# Tuning a helical minibinder against NAD(P)H dehydrogenase (quinone)

A tryptophan on a loop is the landmark of this site on NAD(P)H dehydrogenase (quinone) from Acidithiobacillus ferrooxidans. The binder is a 93-residue, three-helix protein. All structures and binding effects here are computed, not measured.

Target sequence: MSRILVLYHSLWGHVEQMAEAEAEGARSVSGIQVDVRRVPETMPAETLAAVHAKTHQAAPEAHPDDLANYDGIIFGTPTRFGNMTGQMRNFLDRTGNLWQEGRLVGKVGSVFVSTATQHGGQETTLTSFHTFLFHQGMLVVGVPYSCTELMNMDEISGGTPYGASTMSKGDGSRQPSANELTIARFQGRHVAEITRKLFG

Starting binder: SAEEERQETNAEIRKMVEIMQDITAFMRKIIARNEPDSPEILRLLKEILEEFMFNVRQLLRNKPVDDDVADDADEVLDAAEEALDEVEAYLNS

Predicted starting complex, target first:
């Protein structure tokens, strides 16, 4: 049975919803086991209250060593000026031993993100995150154009061929759209199908 | 409509400004505590505050906004910049 991790950081819940859609898509593939985990939150509860963060997330925290137990990993992060959050970066900075031992070499890697605005770094964050995956020796997987929701021109929507994305607006008031969630489910299924072919 | 878009923008700015005020006040509290984890907490708060400041400025620059909303946002932006200066001084000490 091939194992997939959906690993994410979310403060206000948008990436959490996208992570659930990714996992739903991956679970639709027979012979796939999916765990959903969040990176450890480094801010204390009082700090989270100060930023108006979501008070509860069901997903358990991950440890960096856990990554080696999976055949595929789908990473999710909000954006900070075209980059992952500090919490995600802190987590990934602790994977040096996995790199030295080649524990992720040949495994499947994929990324999804959230931004506040339409052009606020969806694709740049995805592609900057891919550099970490390449340095670990992972097989980088995006979203193929057989996902026709990528071509939706009838509404403002996240995409993308580099990975699923959602826009939250600056105040977090926009929830992931049906189109965005469909792309995330497609990504999850696509990653799972490839992982099964390679490791099943 | 144009009026609906203006009111939506006003609401978006007001919410972000509310969060920015809470962050700014909390940063000063963390500086005063001066604990071993204070620098890490402040660096994370700085990232979040800077993103809110950027988003508010883009709305003020590019979208129609009620005058009172814009004036309040400008005051909060000024206070946020002062807080960031205090954080930077603390991190360099």
């Amino acid at each position: 049975m091939s194992r997939i991790l959906v690993l994410y950081h979310s403060l206000w819940g948008h990436v959490e919803q996208m992570a659930e859609a990714e996992a739903e898509g991956a679970r639709s593939v027979s012979g796939i086991q999916v765990d959903v985990r969040r990176v450890p939150e480094t801010m204390p509860a009082e700090t989270l209250a100060a930023v108006h963060a979501k008070t509860h997330q069901a997903a358990p925290e991950a440890h960096p060593d856990d990554l080696a137990n999976y055949d595929g990993i789908i990473f999710g992060t909000p954006t900070r000026f075209g980059n992952m959050t500090g919490q995600m970066r802190n987590f990934l900075d602790r994977t040096g031993n996995l790199w030295q031992e080649g524990r992720l070499v040949g495994k499947v890697g994929s990324v999804f993100v959230s931004t506040a605005t339409q052009h606020g770094g969806q694709e740049t964050t995805l592609t900057s995150f891919h550099t970490f995956l390449f340095h670990q020796g992972m097989l980088v997987v995006g979203v193929p154009y057989s996902c026709t929701e990528l071509m939706n021109m009838d509404e403002i929507s996240g995409g993308t061929p580099y990975g699923a994305s959602t826009m939250s607006k600056g105040d977090g008031s926009r929830q992931p759209s049906a189109n965005e969630l469909t792309i995330a489910r497609f990504q999850g299924r696509h990653v799972a199908e490839i992982t099964r072919k390679l490791f099943g | 409509s144009a009026e609906e878009e203006r009111q939506e923008t006003n609401a978006e700015i007001r919410k972000m400004v509310e969060i920015m005020q809470d962050i700014t006040a909390f940063m000063r509290k963390i500086i005063a505590r001066n604990e071993p984890d204070s620098p890490e907490i402040l660096r994370l708060l700085k990232e979040i505050l800077e993103e809110f400041m950027f988003n508010v400025r883009q709305l003020l620059r590019n979208k129609p906004v009620d005058d009172d909303v814009a004036d309040d946002a400008d005051e909060v932006l000024d206070a946020a910049e002062e807080a960031l200066d205090e954080v930077e001084a603390y991190l360099n000490s």

Binder helix 2 covers that tryptophan, target W12, and reaches target M43 and F81. Helix 1 follows the target from E46 to H52 and meets its K169–D171 loop. Mutations are always in the binder, and each design is compared with the baseline, meaning the best design so far.

## Design 1: E40H + D72A

Binder E40, on helix 2, only grazes target T42, and D72 on helix 3 has no lasting target contact. If these mutations were made, predicted binding would probably be untouched. H40 hydrogen-bonds to target T42, but the salt bridge from binder E47 to target R89 disappears, so gains and losses may cancel. The starting design remains the baseline.

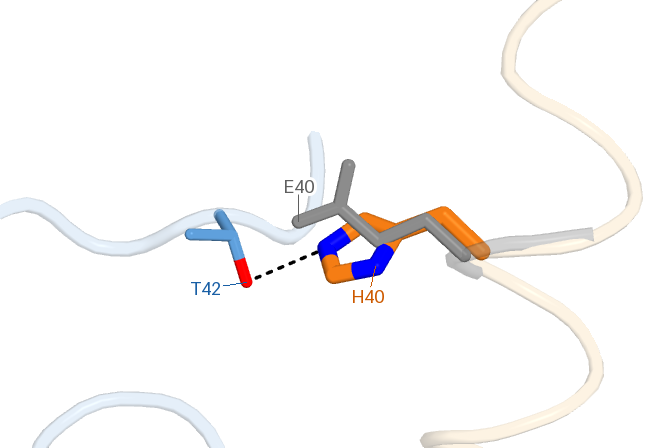
E40H beside target T42, with the old side chain gray, the new one orange and target residues blue. Throughout, dashed lines are the polar contacts of just the one model drawn; the text goes by what most predictions agree on, which may be fewer bonds.

## Design 2: I23V + K29H + I48Y

On helix 1, I23 touches target V51 and K29 pairs with target E46, while I48 on helix 2 rests on target W12, M43 and V51. The mutant is predicted to bind less avidly than the baseline and is dropped. V23 keeps its contact, but H29 loses the salt bridge, and Y48 leaves target W12 and M43 to hydrogen-bond with target R80 and Q87. Either the lost charge pair or the poorer hydrophobic fit could be responsible.

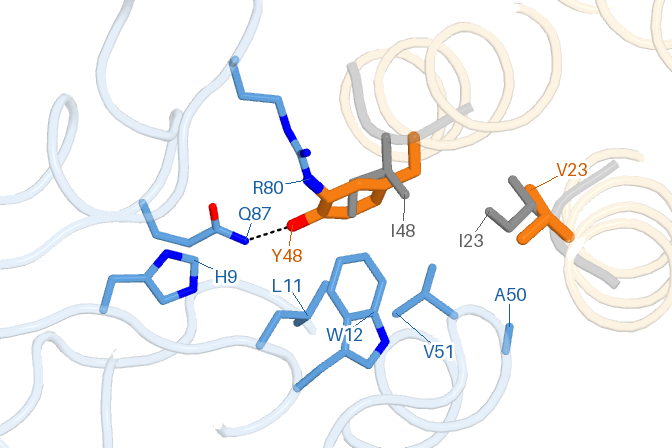
I48Y and I23V among target W12, V51, R80 and Q87.

## Design 3: F26E + A83V

F26, on helix 1, lies against target E46, T47 and A50, and A83 on helix 3 is outside the interface. Following these mutations, the complex shows greatly improved predicted binding, and this becomes the baseline. E26 keeps the same neighbours and adds a hydrogen bond to target T47, despite the like charge of target E46. Binder E40 also gains a hydrogen bond to target N90. A polar side chain plausibly suits this partly polar patch better than a ring, though V83 may contribute.

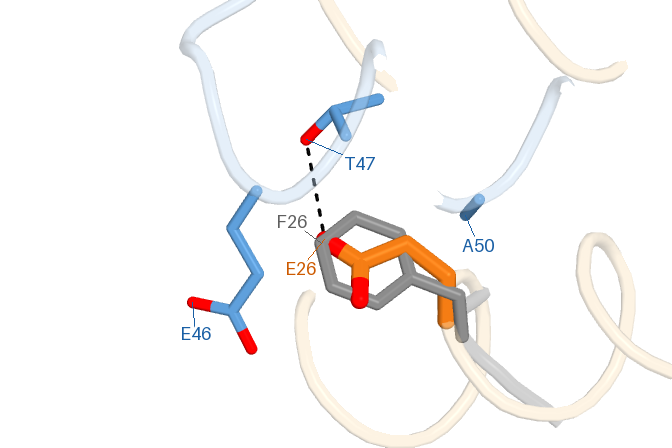
F26E against target E46, T47 and A50.

## Design 4: E12Q + E40T

E12, on helix 1, touches target K169 and D171 and hydrogen-bonds to the backbone of target G170, while E40 bonds to target N90. If this pair were introduced, modelled binding would probably be compromised, so the baseline stays. Q12 retains only target D171, and T40 just brushes target T42. Both hydrogen bonds go, but that does not establish them as the cause, or show which mutation matters.

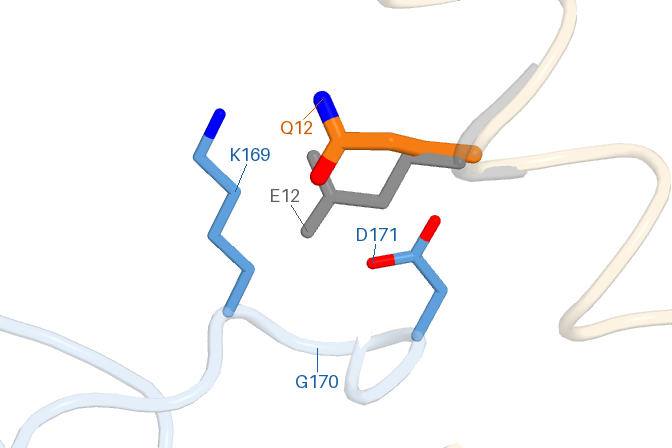
E12Q beside target K169, G170 and D171.

## Design 5: E26D + F54Y + D67P

E26 hydrogen-bonds to target T47, F54 on helix 2 leans on target F81, and D67 on helix 3 has no stable partner on the target. The mutant is expected to bind much as the baseline does and is not kept. D26 preserves the hydrogen bond and Y54 the aromatic contact, suggesting that a shorter acid can do the same job at position 26.

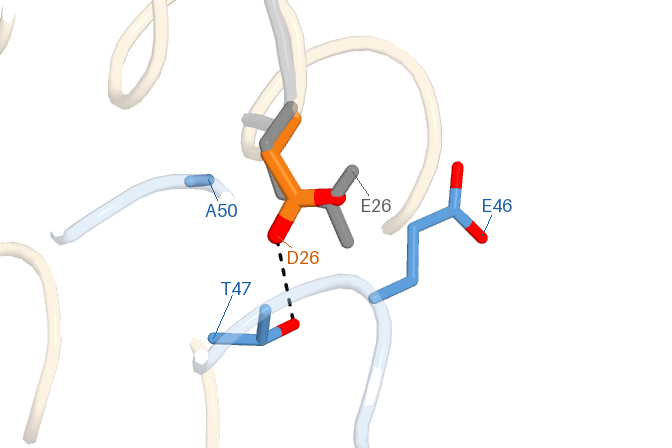
E26D with target E46, T47 and A50.

## Design 6: T24I + R33E + E40H

On helix 1, T24 makes no sustained target contact and R33 forms a salt bridge with target E46. Binder E40 bonds to target N90. Following these mutations, predicted binding is essentially unchanged, and so is the baseline. E33 lets go of the target, while H40 switches to target T42. The salt bridge may be dispensable, or the histidine may make up for it.

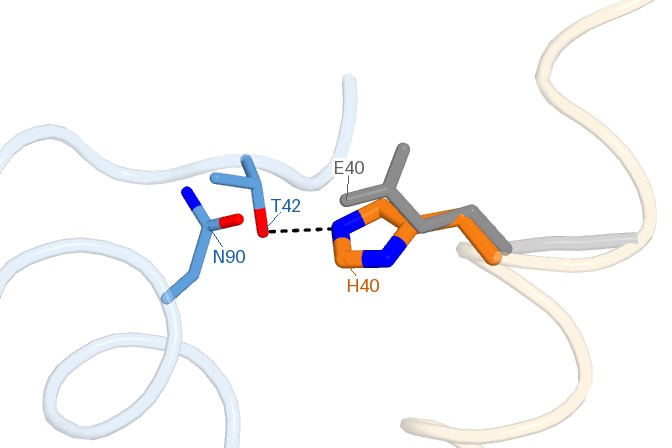
E40H near target T42 and N90.

## Design 7: R33N + E47M

R33 pairs with target E46, and E47 on helix 2 sits against target R80. If both were mutated this way, computed binding would probably suffer, so neither change is kept. N33 loses its target contact, M47 lies against target R80 and F81, and binder E50 slips off that ring. Since design 6 tolerates losing R33, removing the acid beside a target arginine is the likelier cause, though it is not tested alone.

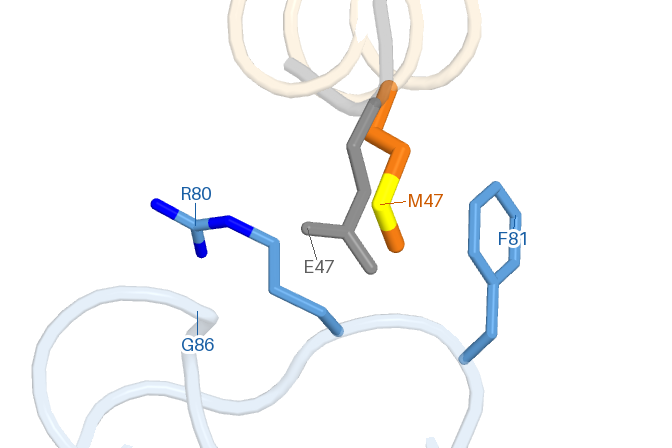
E47M with target R80, F81 and G86.

## Design 8: E26T

Binder E26 touches target E46, T47 and A50, with a hydrogen bond to the threonine. The E26T mutant is predicted to bind slightly less avidly than the baseline and is set aside. T26 reaches only target A50. Polarity alone seems insufficient, perhaps because a short, beta-branched side chain cannot place its polar group near target T47.

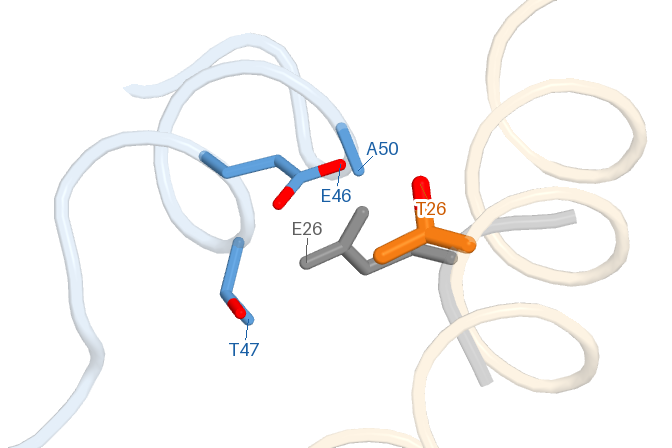
E26T facing target E46, T47 and A50.

## Design 9: Q21R + E40H + D74Y

Q21 on helix 1 and D74 on helix 3 lie outside the interface, while E40 bonds to target N90. Following these mutations, the complex shows slightly improved predicted binding, and all three enter the baseline. H40 again nestles against target T42 and hydrogen-bonds to it. That same contact accompanies no net gain in designs 1 and 6, so the contacts alone do not explain the improvement.

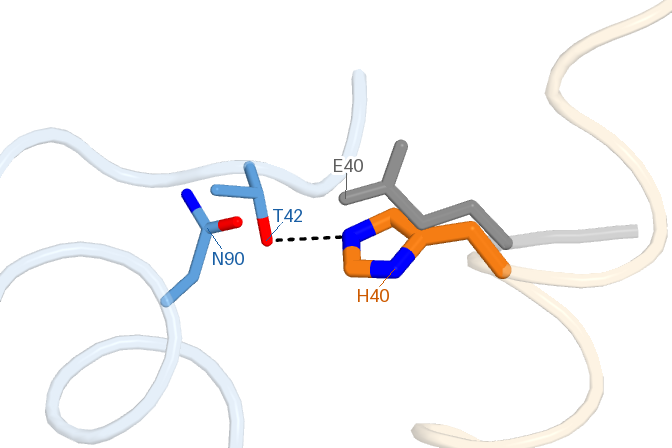
E40H alongside target T42 and N90.

## Design 10: E26V + H40R

E26 hydrogen-bonds to target T47, and H40 to target T42. If these mutations were made, predicted binding would probably be compromised, and the baseline stands. R40 bonds to both the side chain and backbone of target T42, but V26 loses target T47. Valine is beta-branched like threonine and has no polar group, which points toward position 26 without clearing the arginine.

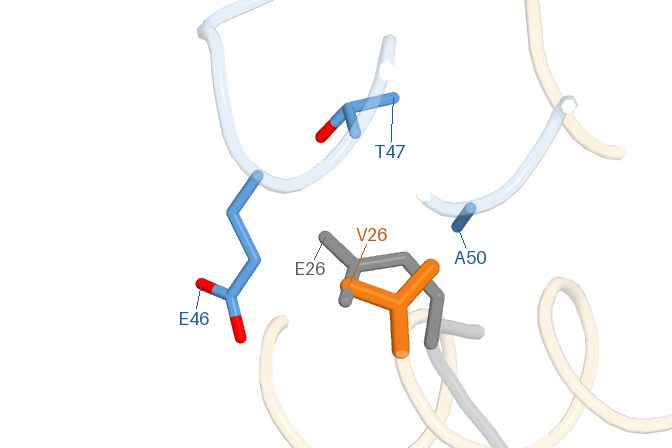
E26V beside target E46, T47 and A50.

## Design 11: E26N

The acid of binder E26 bonds to target T47 but also lies against the acidic target E46. The E26N mutant is expected to bind slightly more avidly than the baseline and replaces it. N26 keeps the hydrogen bond and its contact with target A50, and binder K29 regains its salt bridge to target E46. A neutral amide probably offers the same bond without the charge repulsion.

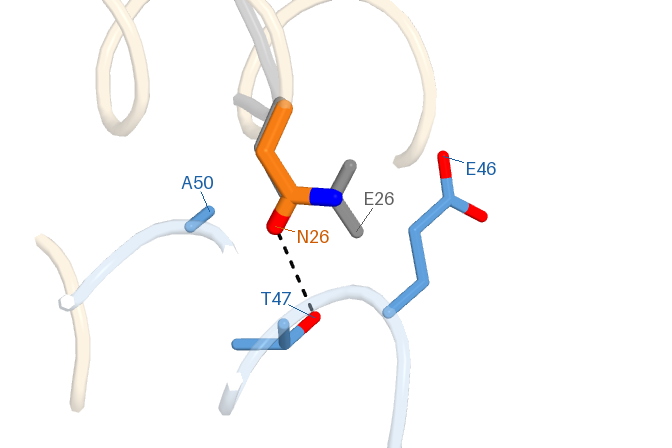
E26N against target E46, T47 and A50.

## Design 12: E12A

E12 now forms a salt bridge with target K169 and bonds to the backbone of target G170, close to the like-charged target D171. Following E12A, modelled binding is about the same, so the baseline keeps E12. A12 touches only target D171, whose backbone gains a hydrogen bond from binder K15. The glutamate's attractions may be offset by repulsion and the cost of shedding water.

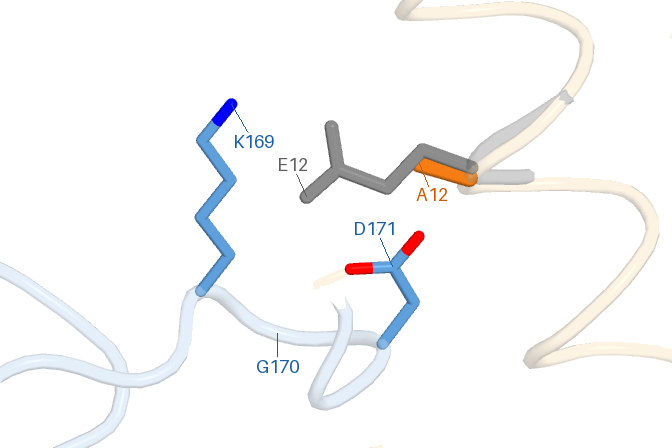
E12A at the target loop of K169, G170 and D171.

## Design 13: E5A + N26Q + P64A

E5 on helix 1 and P64 in a loop have no lasting target contacts, while N26 bonds to target T47. If all three mutations were made, predicted binding would probably be untouched, and none is carried forward. Q26 lies against target E46, T47 and A50 without the hydrogen bond, so that bond is apparently not the whole story at this position.

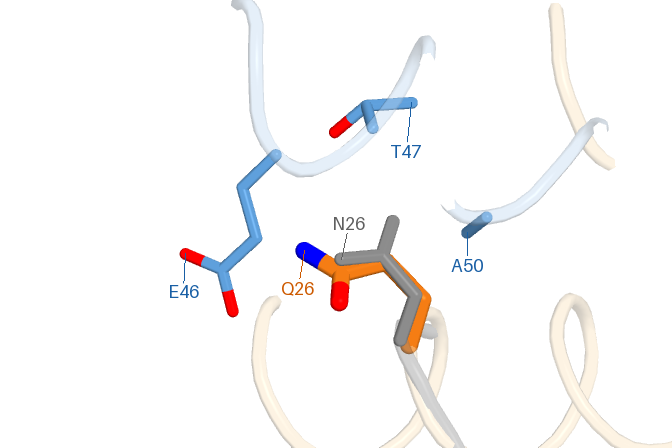
N26Q with target E46, T47 and A50.

## Design 14: N26Q + R33E + N55H

N26 bonds to target T47, R33 pairs with target E46, and N55 on helix 2 touches target G170. The mutant is predicted to bind about as well as the baseline, which stays. Here Q26 does bond to target T47, H55 additionally reaches target A116, and E33 faces the like charge of target E46. Reversing the charge at position 33 is tolerated again, suggesting a minor role for that salt bridge.

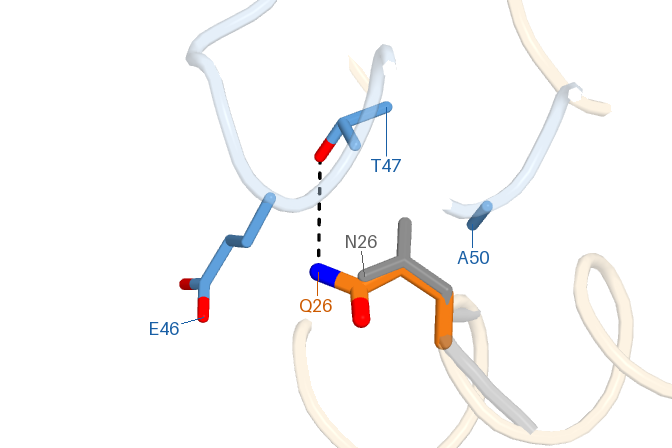
N26Q near target E46, T47 and A50.

## Design 15: E12Q + E47Q + F52W

E12 engages the target's K169–D171 loop, E47 touches target R80, and F52 on helix 2 rests on target W12. Following these mutations, the complex shows severely impaired predicted binding, and they are discarded. Q12 keeps only target D171, Q47 moves to target F81, and W52 still meets target W12. Binder K15 and E18 both lose target H52. The larger ring may displace the binder, but E12Q and loss of the acid at 47 also appear in earlier setbacks.

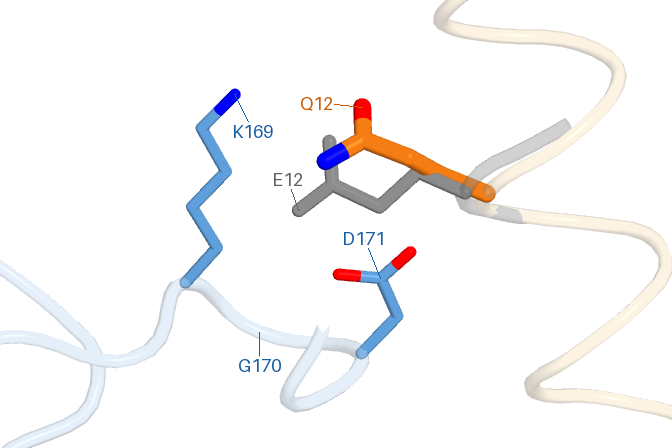
E12Q with target K169, G170 and D171.

## Design 16: E50A

E50, on helix 2, lies against target F81. If it were trimmed to alanine, computed binding would probably be unaffected, so the baseline holds. Binder A50 still touches the ring, and binder E47 joins it there. This contact seems not to need the carboxylate.

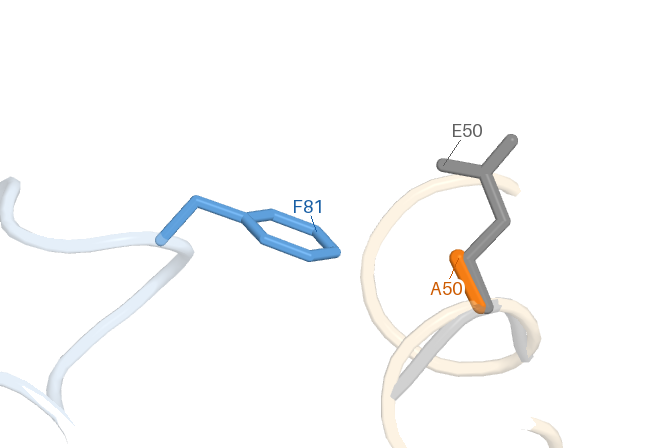
E50A beside target F81.

## Design 17: N26Y

N26 sits against target T47 and A50, hydrogen-bonding to the former. The N26Y mutant is expected to bind far less avidly than the baseline and is rejected. Y26 bonds to both the side chain and backbone of target T47, yet binder I41 loses that residue and binder K29 loses its salt bridge to target E46. An aromatic ring probably crowds out neighbouring contacts, which also fits the gain seen when F26 is replaced.

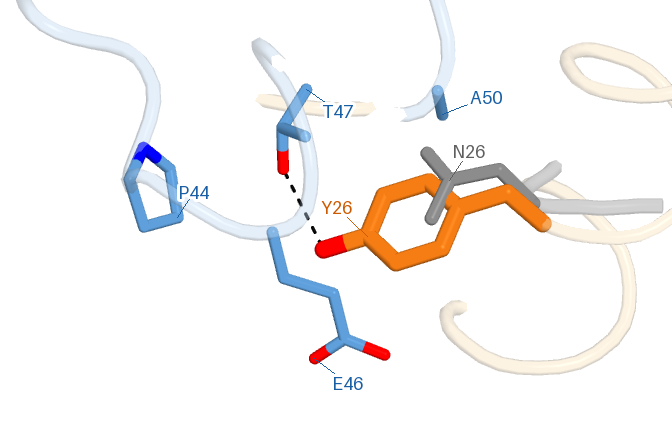
N26Y among target P44, E46, T47 and A50.

## Design 18: K15H + I19L + I41N

On helix 1, K15 bonds to target H52 and touches target D171, while I19 covers target V51 and H52. On helix 2, I41 rests on target P44 and T47. Following these mutations, predicted binding is greatly impaired, and the baseline is retained. H15 bonds to target D171 and L19 keeps the same partners, but N41 only skims the target, and binder H40 no longer lies snugly against target T42. Lost hydrophobic packing at 41 is a plausible cause, though the mutations are not separated.

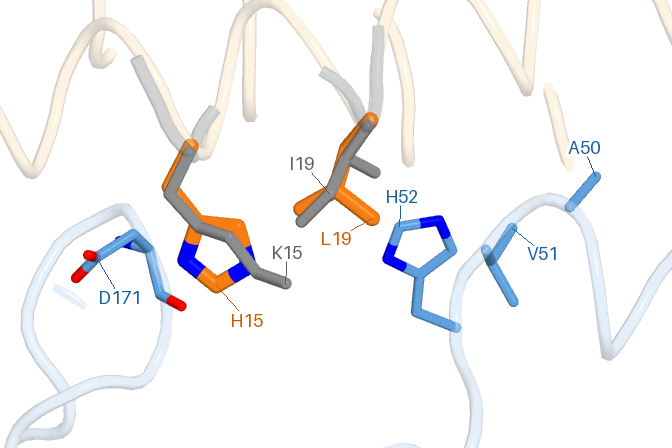
I19L and K15H with target A50, V51, H52 and D171.

## The best design and what the target wants

The best overall is design 11, which carries Q21R + F26N + E40H + D74Y + A83V relative to the start. It is predicted to bind far better than the starting binder, with a confidently modelled interface.

Final binder: SAEEERQETNAEIRKMVEIMRDITANMRKIIARNEPDSPHILRLLKEILEEFMFNVRQLLRNKPVDDDVADDAYEVLDAAEEVLDEVEAYLNS

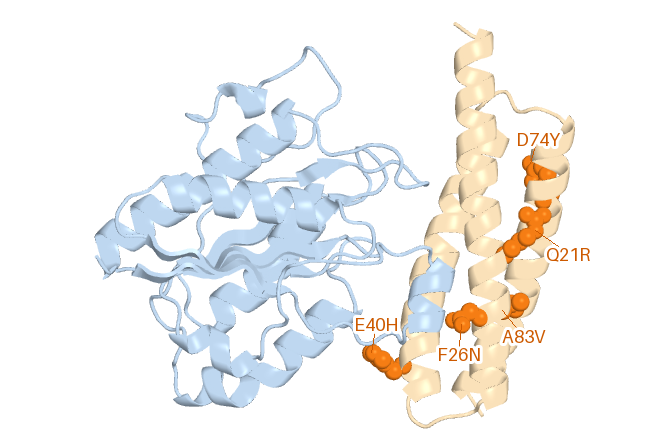
The final complex, with the target pale blue, the binder pale orange and side chains that differ from the start as orange spheres.

The clearest preference is at binder position 26, opposite target E46, T47 and A50. The predictions favor an amide or acid there, with asparagine slightly ahead of glutamate. Avoid aromatic rings above all, and beta-branched residues as well.

The modelled hydrophobic centre uses binder I19 and I23 on target V51, binder I41, L44 and L45 along target M43 to T47, and binder I48 and F52 on target W12. The predictions favor leaving it intact: designs containing I41N, I48Y or F52W all lose ground, although each carries other mutations.

Around the rim, the favored design has binder K29 paired with target E46, binder H40 on target T42 and binder E47 beside target R80, again on evidence from combined mutations. Binder positions 12 and 50 accept alanine, and position 33 appears to tolerate charge reversal. Overall, the predictions favor side chains that fit without disturbing their neighbours over those that merely add hydrogen bonds.